Mutating a minibinder against a bacterial protein-glutamate methylesterase

The target, a bacterial protein-glutamate methylesterase: MVDLVVIGASWGGLRALRAVLAPLTPDFPAPILIVQHRSDEESALAELLARTCALTVREAEDKDRLQAGTVLLAPHGYHLLVEGDEAILSVDDPVRFSRPSIDVLLESAAEHGDRAVGVVLTGANADGAAGLAAIRRRGGIAIVQDPQSAERPQMPRAALAAVPDAQVRPLEQIGPELMRICAPSTARPGAA

The starting minibinder, 63 residues long: SREAELAEGLRRSYRRYDALMRSGTNPPEARRSLRLLLAFFDAYIEEAGQERAVAAFDRVLAE

Co-folded model of the target and the binder:
């Protein structure tokens, strides 16, 4: 059963993130961690998503416990990582990666093995491709926004090149797919 | 109507935010535009409720 979702998007990704989060219900059974590339400090993005989304949405704090139904965004100037059941903020120099790095988040999530889902959305560079490959190599699920539906197809294309067997979905279908993948089996609660 | 005025405020503030983020030329103004968008969203919630405010915001994003 998938118990962790990690998502990467480039700046200007408010539209993309809203589209992915919109169909998710308040009982969504997995934590969601997001790296959104951005050029300055903007806490209002998390607040706006929180007001439009049924899930709890906020910026991550160091050592936050991962909780189902909670969305954590990497704050500006920090890498966001998963370690066990915690979100970790790192000040390892983002100048070497220029931003919070999607690869850093996704590579850290690969330790969850087949319980992780990685998602790479619109963007103008190759960040996220290596991390998505790490998730897929460890048996996790890889989802790439259909490059033809992406405002900036370079990031999805790089991810798909790195993970040719990734699921390719148009933007509006990614949220529904996450609900399907992460949904507990209705037969399981009653089958016991 | 007041709801229509708020919807126009959502639209203008989002479009300014989006344009500034794409150009990268004025981060402080992009931040102010995003905060203004949030303020219009909250005013919309007060006027017409969250469900209608979210629907209006989604229409802006789809344009």

The site centres on a helical patch of the target, formed by A44, L45, L48 and T52 and bordered by E47 and R51. The binder's second helix covers it with L34, L37, L38 and F41, joined by F57 from the third. Around this patch, binder R22, R31, D42 and D58 form salt bridges with target E151, D40, R51 and R18, respectively.

Every structure and binding effect described here is computed, not measured. Mutations are always in the binder, and each candidate is compared with the parent sequence, the best design up to that point.

What does L34F/L38F/F41M/D58N, spread over the second and third helices, do to the starting design?

Result: Predicted affinity falls sharply, and the candidate cannot be placed reliably on the target. In the parent sequence, L34, L38 and F41 cover the central patch, while D58 pairs with target R18. The new rings may crowd the patch, and asparagine gives up a charge, but these effects cannot be separated.

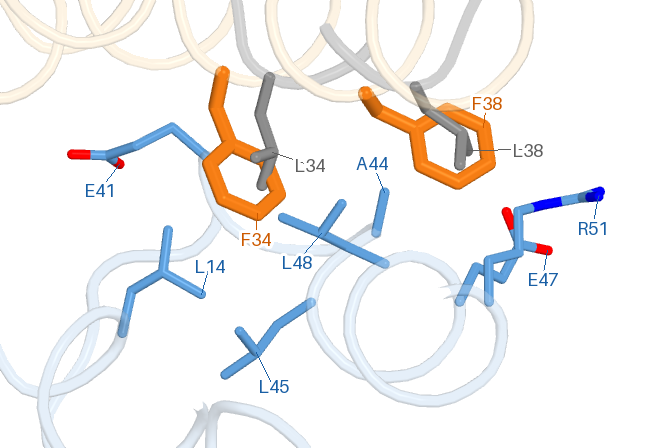
L34F and L38F near target A44, L45, L48 and R51, with old side chains gray, new ones orange and target residues blue. In every panel, a dashed line is a polar contact in that particular model; some don't hold up in repeat predictions, and the text doesn't count them.

How does F41H, a change of ring in the second helix, fare?

Result: The modelled interface deteriorates. Binder F41 lies against target L48, R51 and T52, whereas histidine keeps L48 and T52 but loses R51. Binder F57 gains contact with target R18, yet a more polar ring probably suits this largely nonpolar spot less well.

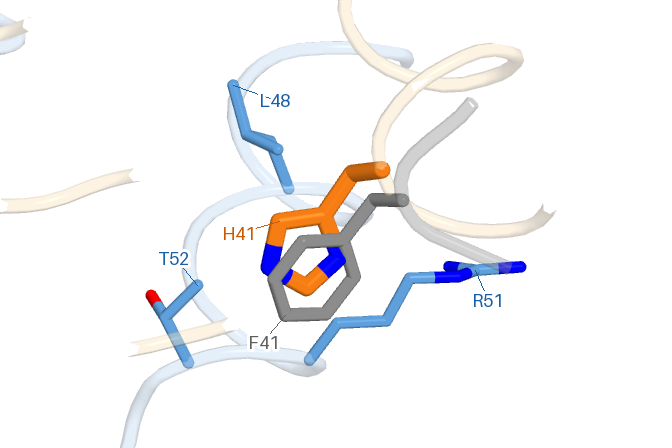
F41H with target L48, R51 and T52.

What follows from D58Y in the third helix?

Result: This candidate is expected to be a much weaker binder, and its bound position is uncertain. Neutral tyrosine cannot reproduce the aspartate's salt bridge with target R18. That suggests the charge pair matters, although the ring's bulk could also interfere.

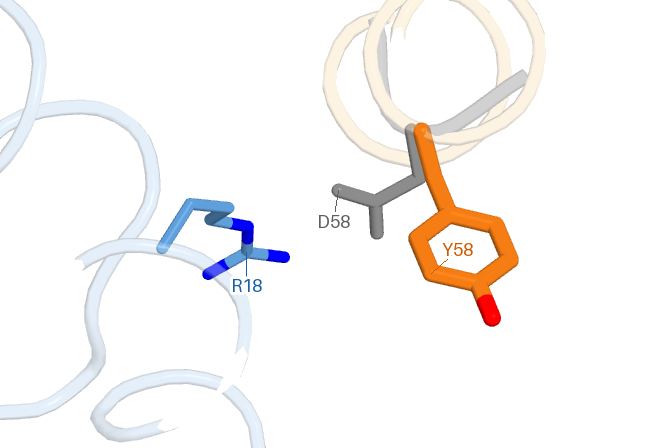
D58Y laid onto the parent sequence's pose, beside target R18.

Where does R31F/L34V/R35Q/L37F, all in the second helix, take the design?

Result: The modelled interface deteriorates greatly, leaving no dependable bound structure. Phenylalanine cannot replace the salt bridge from binder R31 to target D40. Valine shortens the side chain resting on target A44 and L45, and L37F enlarges the one on target L48. Binder R35 only grazes target A44 to begin with. Lost charge and altered shape may both contribute.

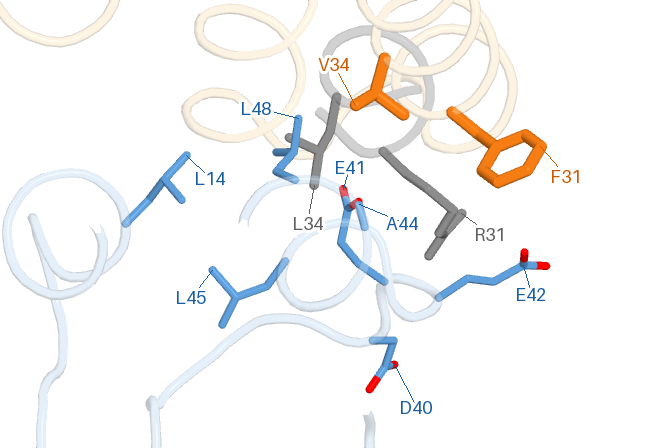
L34V and R31F near target D40, E42, A44 and L45.

And M21K/R31Q/L37Y/F57M, which touches every helix?

Result: Predicted affinity drops steeply, and no trustworthy complex emerges. Lysine brings charge where binder M21 lies on target W11, and glutamine removes the charge facing target D40. Binder L37 and F57, which both meet target L48, change together as well, so no single cause can be assigned.

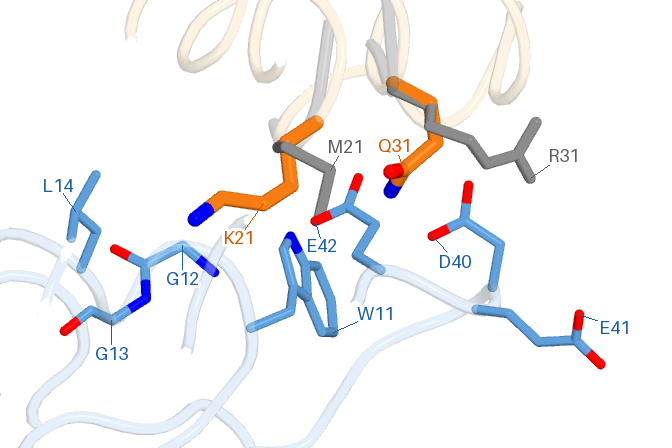
M21K and R31Q overlaid on the parent sequence's pose, near target W11, L14 and D40.

What happens with F41N, a small amide in place of the ring?

Result: A weaker binder is expected. Asparagine only brushes target L48 and R51, where phenylalanine packs against them. Packing also disappears between binder D42 and target R51, and between binder F57 and target T52. Binder L34 gains target L48 and binder F57 gains target R18, but apparently this does not offset a short polar group on a nonpolar surface.

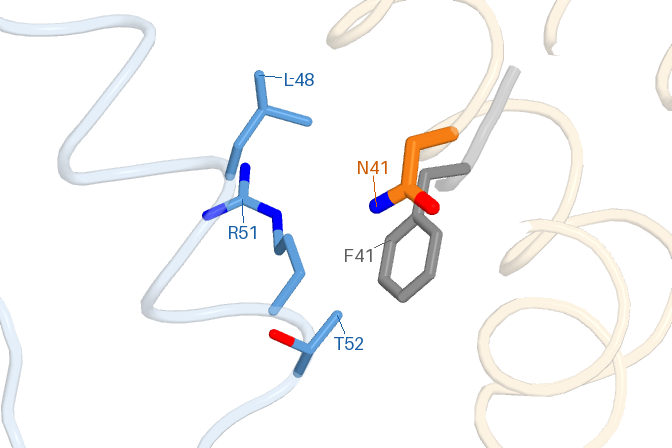
F41N with target L48, R51 and T52.

How does the design respond to P27D/L37A/F41D/L61F?

Result: There is a large fall in predicted affinity, with no reliable placement. L37A and F41D remove hydrophobic bulk facing target L48, and the aspartate adds a charge that would be costly to bury. Binder P27 scarcely reaches target D40, while binder L61 rests on target R18 and makes a backbone hydrogen bond to target R15. Uncovering L48 is a plausible cause, but it is not isolated.

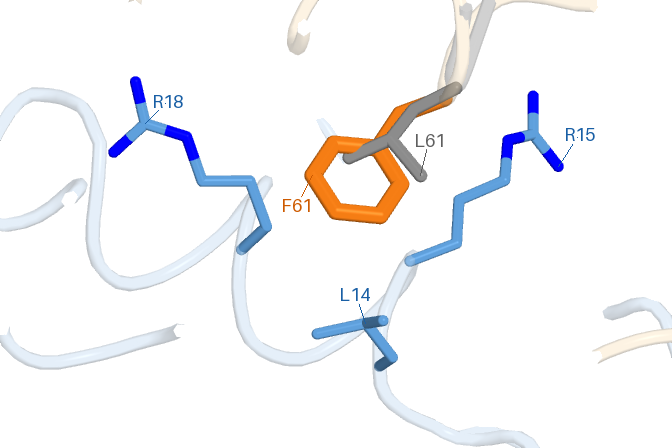
L61F superimposed on the parent sequence's pose, with target L14, R15 and R18.

What should we expect of Y14L/R31H/R35V/D58R?

Result: The modelled interface deteriorates severely, and the new contacts cannot be read with confidence. D58R puts a positive charge where the parent sequence pairs with target R18, so repulsion is possible. The candidate also replaces the tyrosine on target L14, the arginine paired with target D40 and the one near target A44, any of which could contribute.

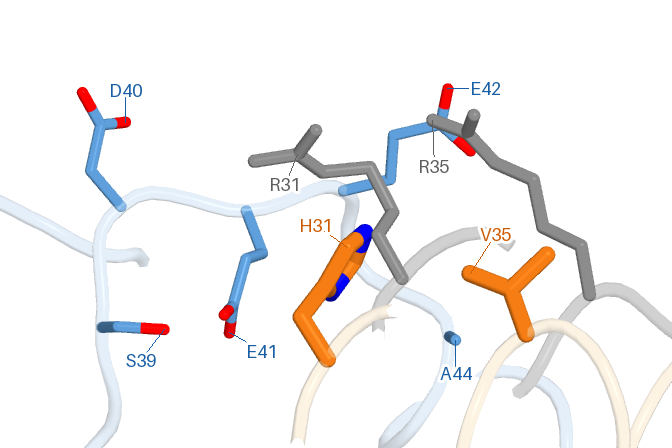
R31H and R35V near target S39, D40, E42 and A44.

What about F41V, a small branched side chain in the second helix?

Result: Predicted affinity rises, and this candidate becomes the parent sequence. Valine keeps the packing against target L48 and R51 while giving up T52. Binder L34 gains target L48, binder F57 gains target R18, and binder D42 stops packing on target R51. Those shifts also occur with asparagine, so they cannot alone explain the gain. Taken with histidine, the comparison suggests that this position prefers a nonpolar side chain smaller than phenylalanine.

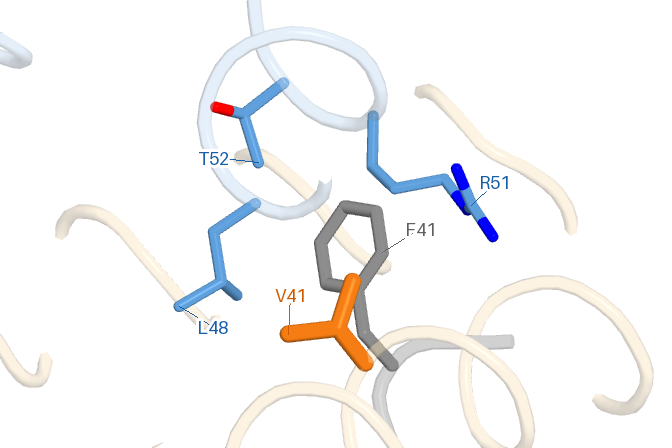
F41V with target L48, R51 and T52.

What does Q50P do in the third helix?

Result: Predicted affinity is essentially unchanged, and the mutation is not kept. The glutamine's hydrogen bond to the backbone of target R51 disappears, and proline makes no lasting contact. Binder R31 also loses its salt bridge to target D40. Neither interaction seems essential here, perhaps because water competes for such polar groups.

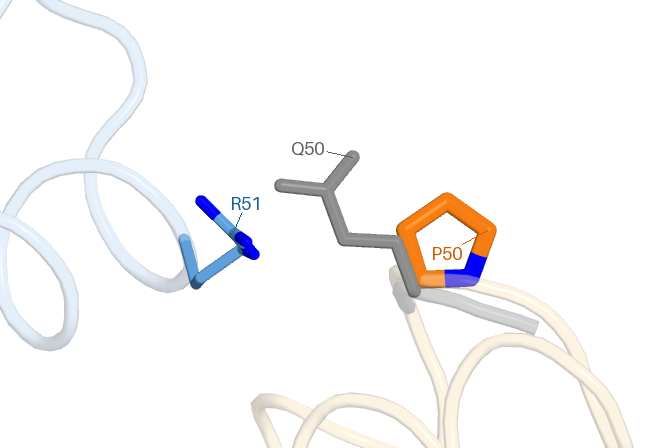
Q50P beside target R51.

How does the combination L10M/M21E/V41L/Q50P compare?

Result: The modelled interface improves, and all four mutations pass into the parent sequence. Binder position 21 trades packing on target W11 for a hydrogen bond to target S39, whose hydroxyl suits a carboxylate, and binder P27 now also meets S39. Binder L41 remains aliphatic and lies against target R51, though no longer L48. Position 10 has no persistent target contact before or after, and P50 again gives up the hydrogen bond. Since Q50P alone is neutral, the gain probably involves the other mutations, in unknown shares.

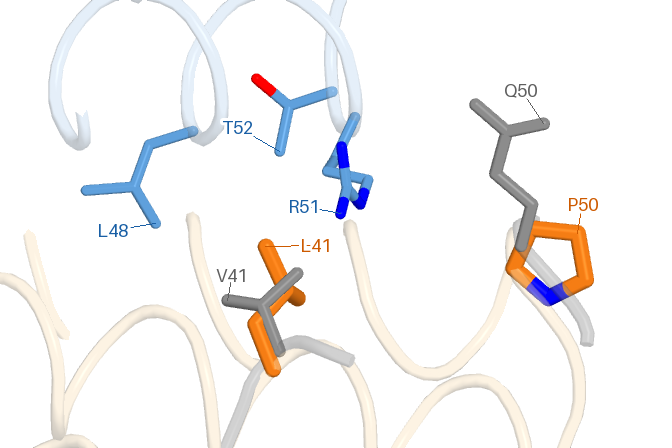
V41L and Q50P with target L48, R51 and T52.

What comes of R31W/L34Y/L37Y/V54T in this new background?

Result: A far weaker binder is expected, with no convincing bound arrangement. In the parent sequence, R31 lies along target D40 and E42, L34 and L37 share target L48, and V54 touches target T52. The large aromatics may overfill the interface, while threonine adds polarity at a packing position.

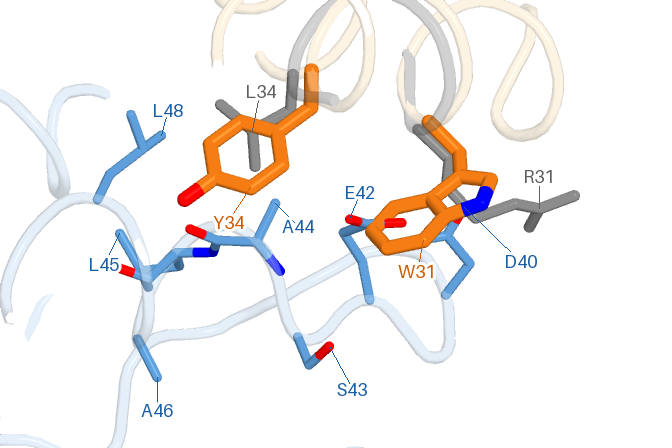
L34Y and R31W laid onto the parent sequence's pose, near target D40, E42, A44, L45 and L48.

Which way does E21N/R31K/V54Y/F57L move the design?

Result: Predicted affinity falls a long way. Yet polar contacts appear: binder N21 hydrogen-bonds with target S39, binder Y54 with the backbone of target R51, and binder K31 and R35 form salt bridges with target E42 and E47, respectively. Meanwhile, binder L57 only skims target R18 and T52, and loses the ring's contact with L48. Binder L34 also leaves L48, and binder L41 leaves target R51. The likely lesson is that added polar bonds do not repay lost central packing.

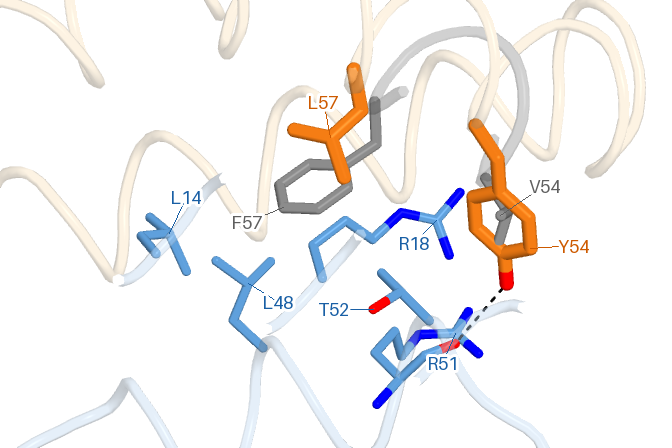
V54Y and F57L with target R18, L48, R51 and T52.

What is the effect of R22A/R31Q/D42H/L61K, which alters charges on every helix?

Result: The modelled interface deteriorates drastically, and the binder's placement becomes uncertain. The mutations remove the charged partners of target E151 and R51, and replace the arginine lying on target D40 and E42. Lysine also brings positive charge where binder L61 nestles among target L14, R15 and R18. Lost salt bridges and repulsion from those arginines are both plausible causes.

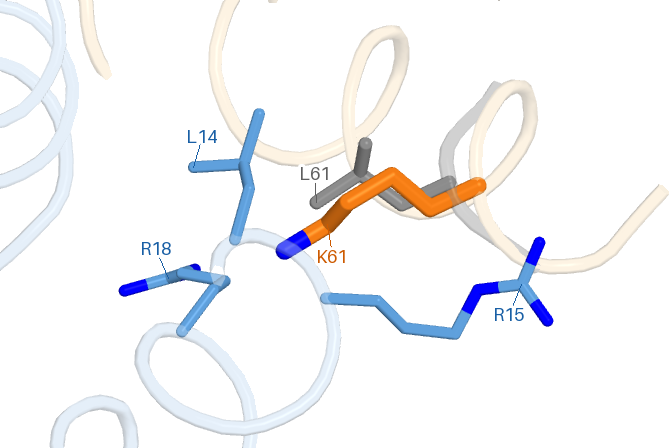
L61K overlaid on the parent sequence's pose, with target L14, R15 and R18.

What does L37Y do by itself in the second helix?

Result: Predicted affinity falls heavily, without a dependable complex to inspect. Binder L37 sits against target L48, where a larger ring bearing a hydroxyl probably fits poorly. This mutation could therefore account for much of the loss in the earlier combinations containing it, although their other mutations need not be harmless.

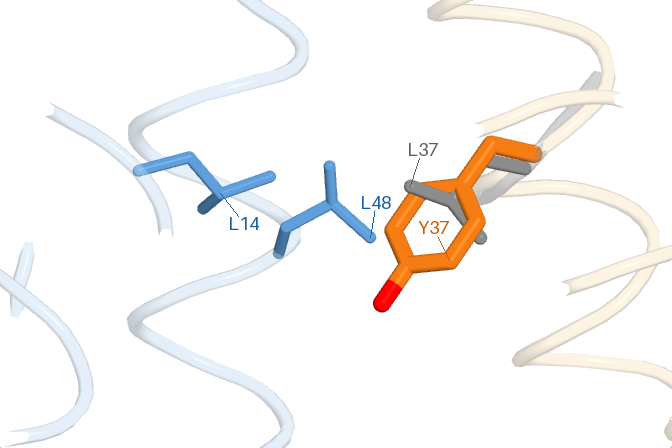
L37Y superimposed on the parent sequence's pose, beside target L14 and L48.

The best design overall carries L10M/M21E/F41L/Q50P and is expected to be a much stronger binder than the start, with a confidently modelled interface.

Its sequence: SREAELAEGMRRSYRRYDALERSGTNPPEARRSLRLLLAFLDAYIEEAGPERAVAAFDRVLAE

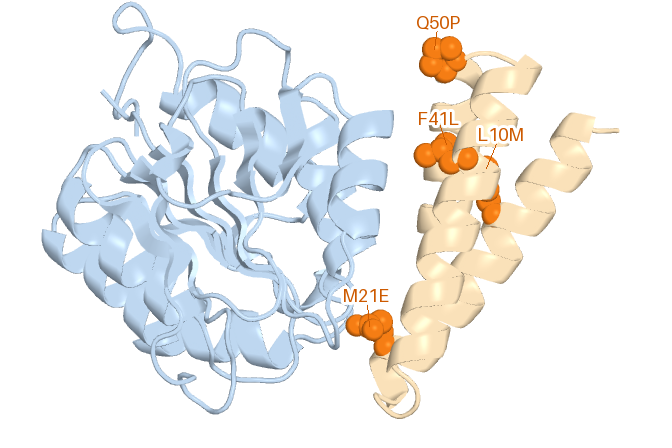
The whole final complex, with the target pale blue, the binder pale orange and the side chains of L10M/M21E/F41L/Q50P as orange spheres.

What, then, does this target want? The predictions favor nonpolar cover over target L48 and its neighbours, supplied by binder L34, L37, L38 and F57, with binder V54 on target T52 and binder L61 among target L14, R15 and R18. At binder position 41 they favor an aliphatic side chain: valine on its own evidence, or leucine as part of a combination.

Around that centre, they favor keeping binder D58 opposite target R18. The best design also pairs binder D42 with target R51, binder R22 with target E151, and binder E21 with target S39, though these are never tested singly. The predictions argue most directly against tyrosine at binder positions 37 and 58 and polar side chains at 41, and more tentatively against trading central packing for extra polar bonds.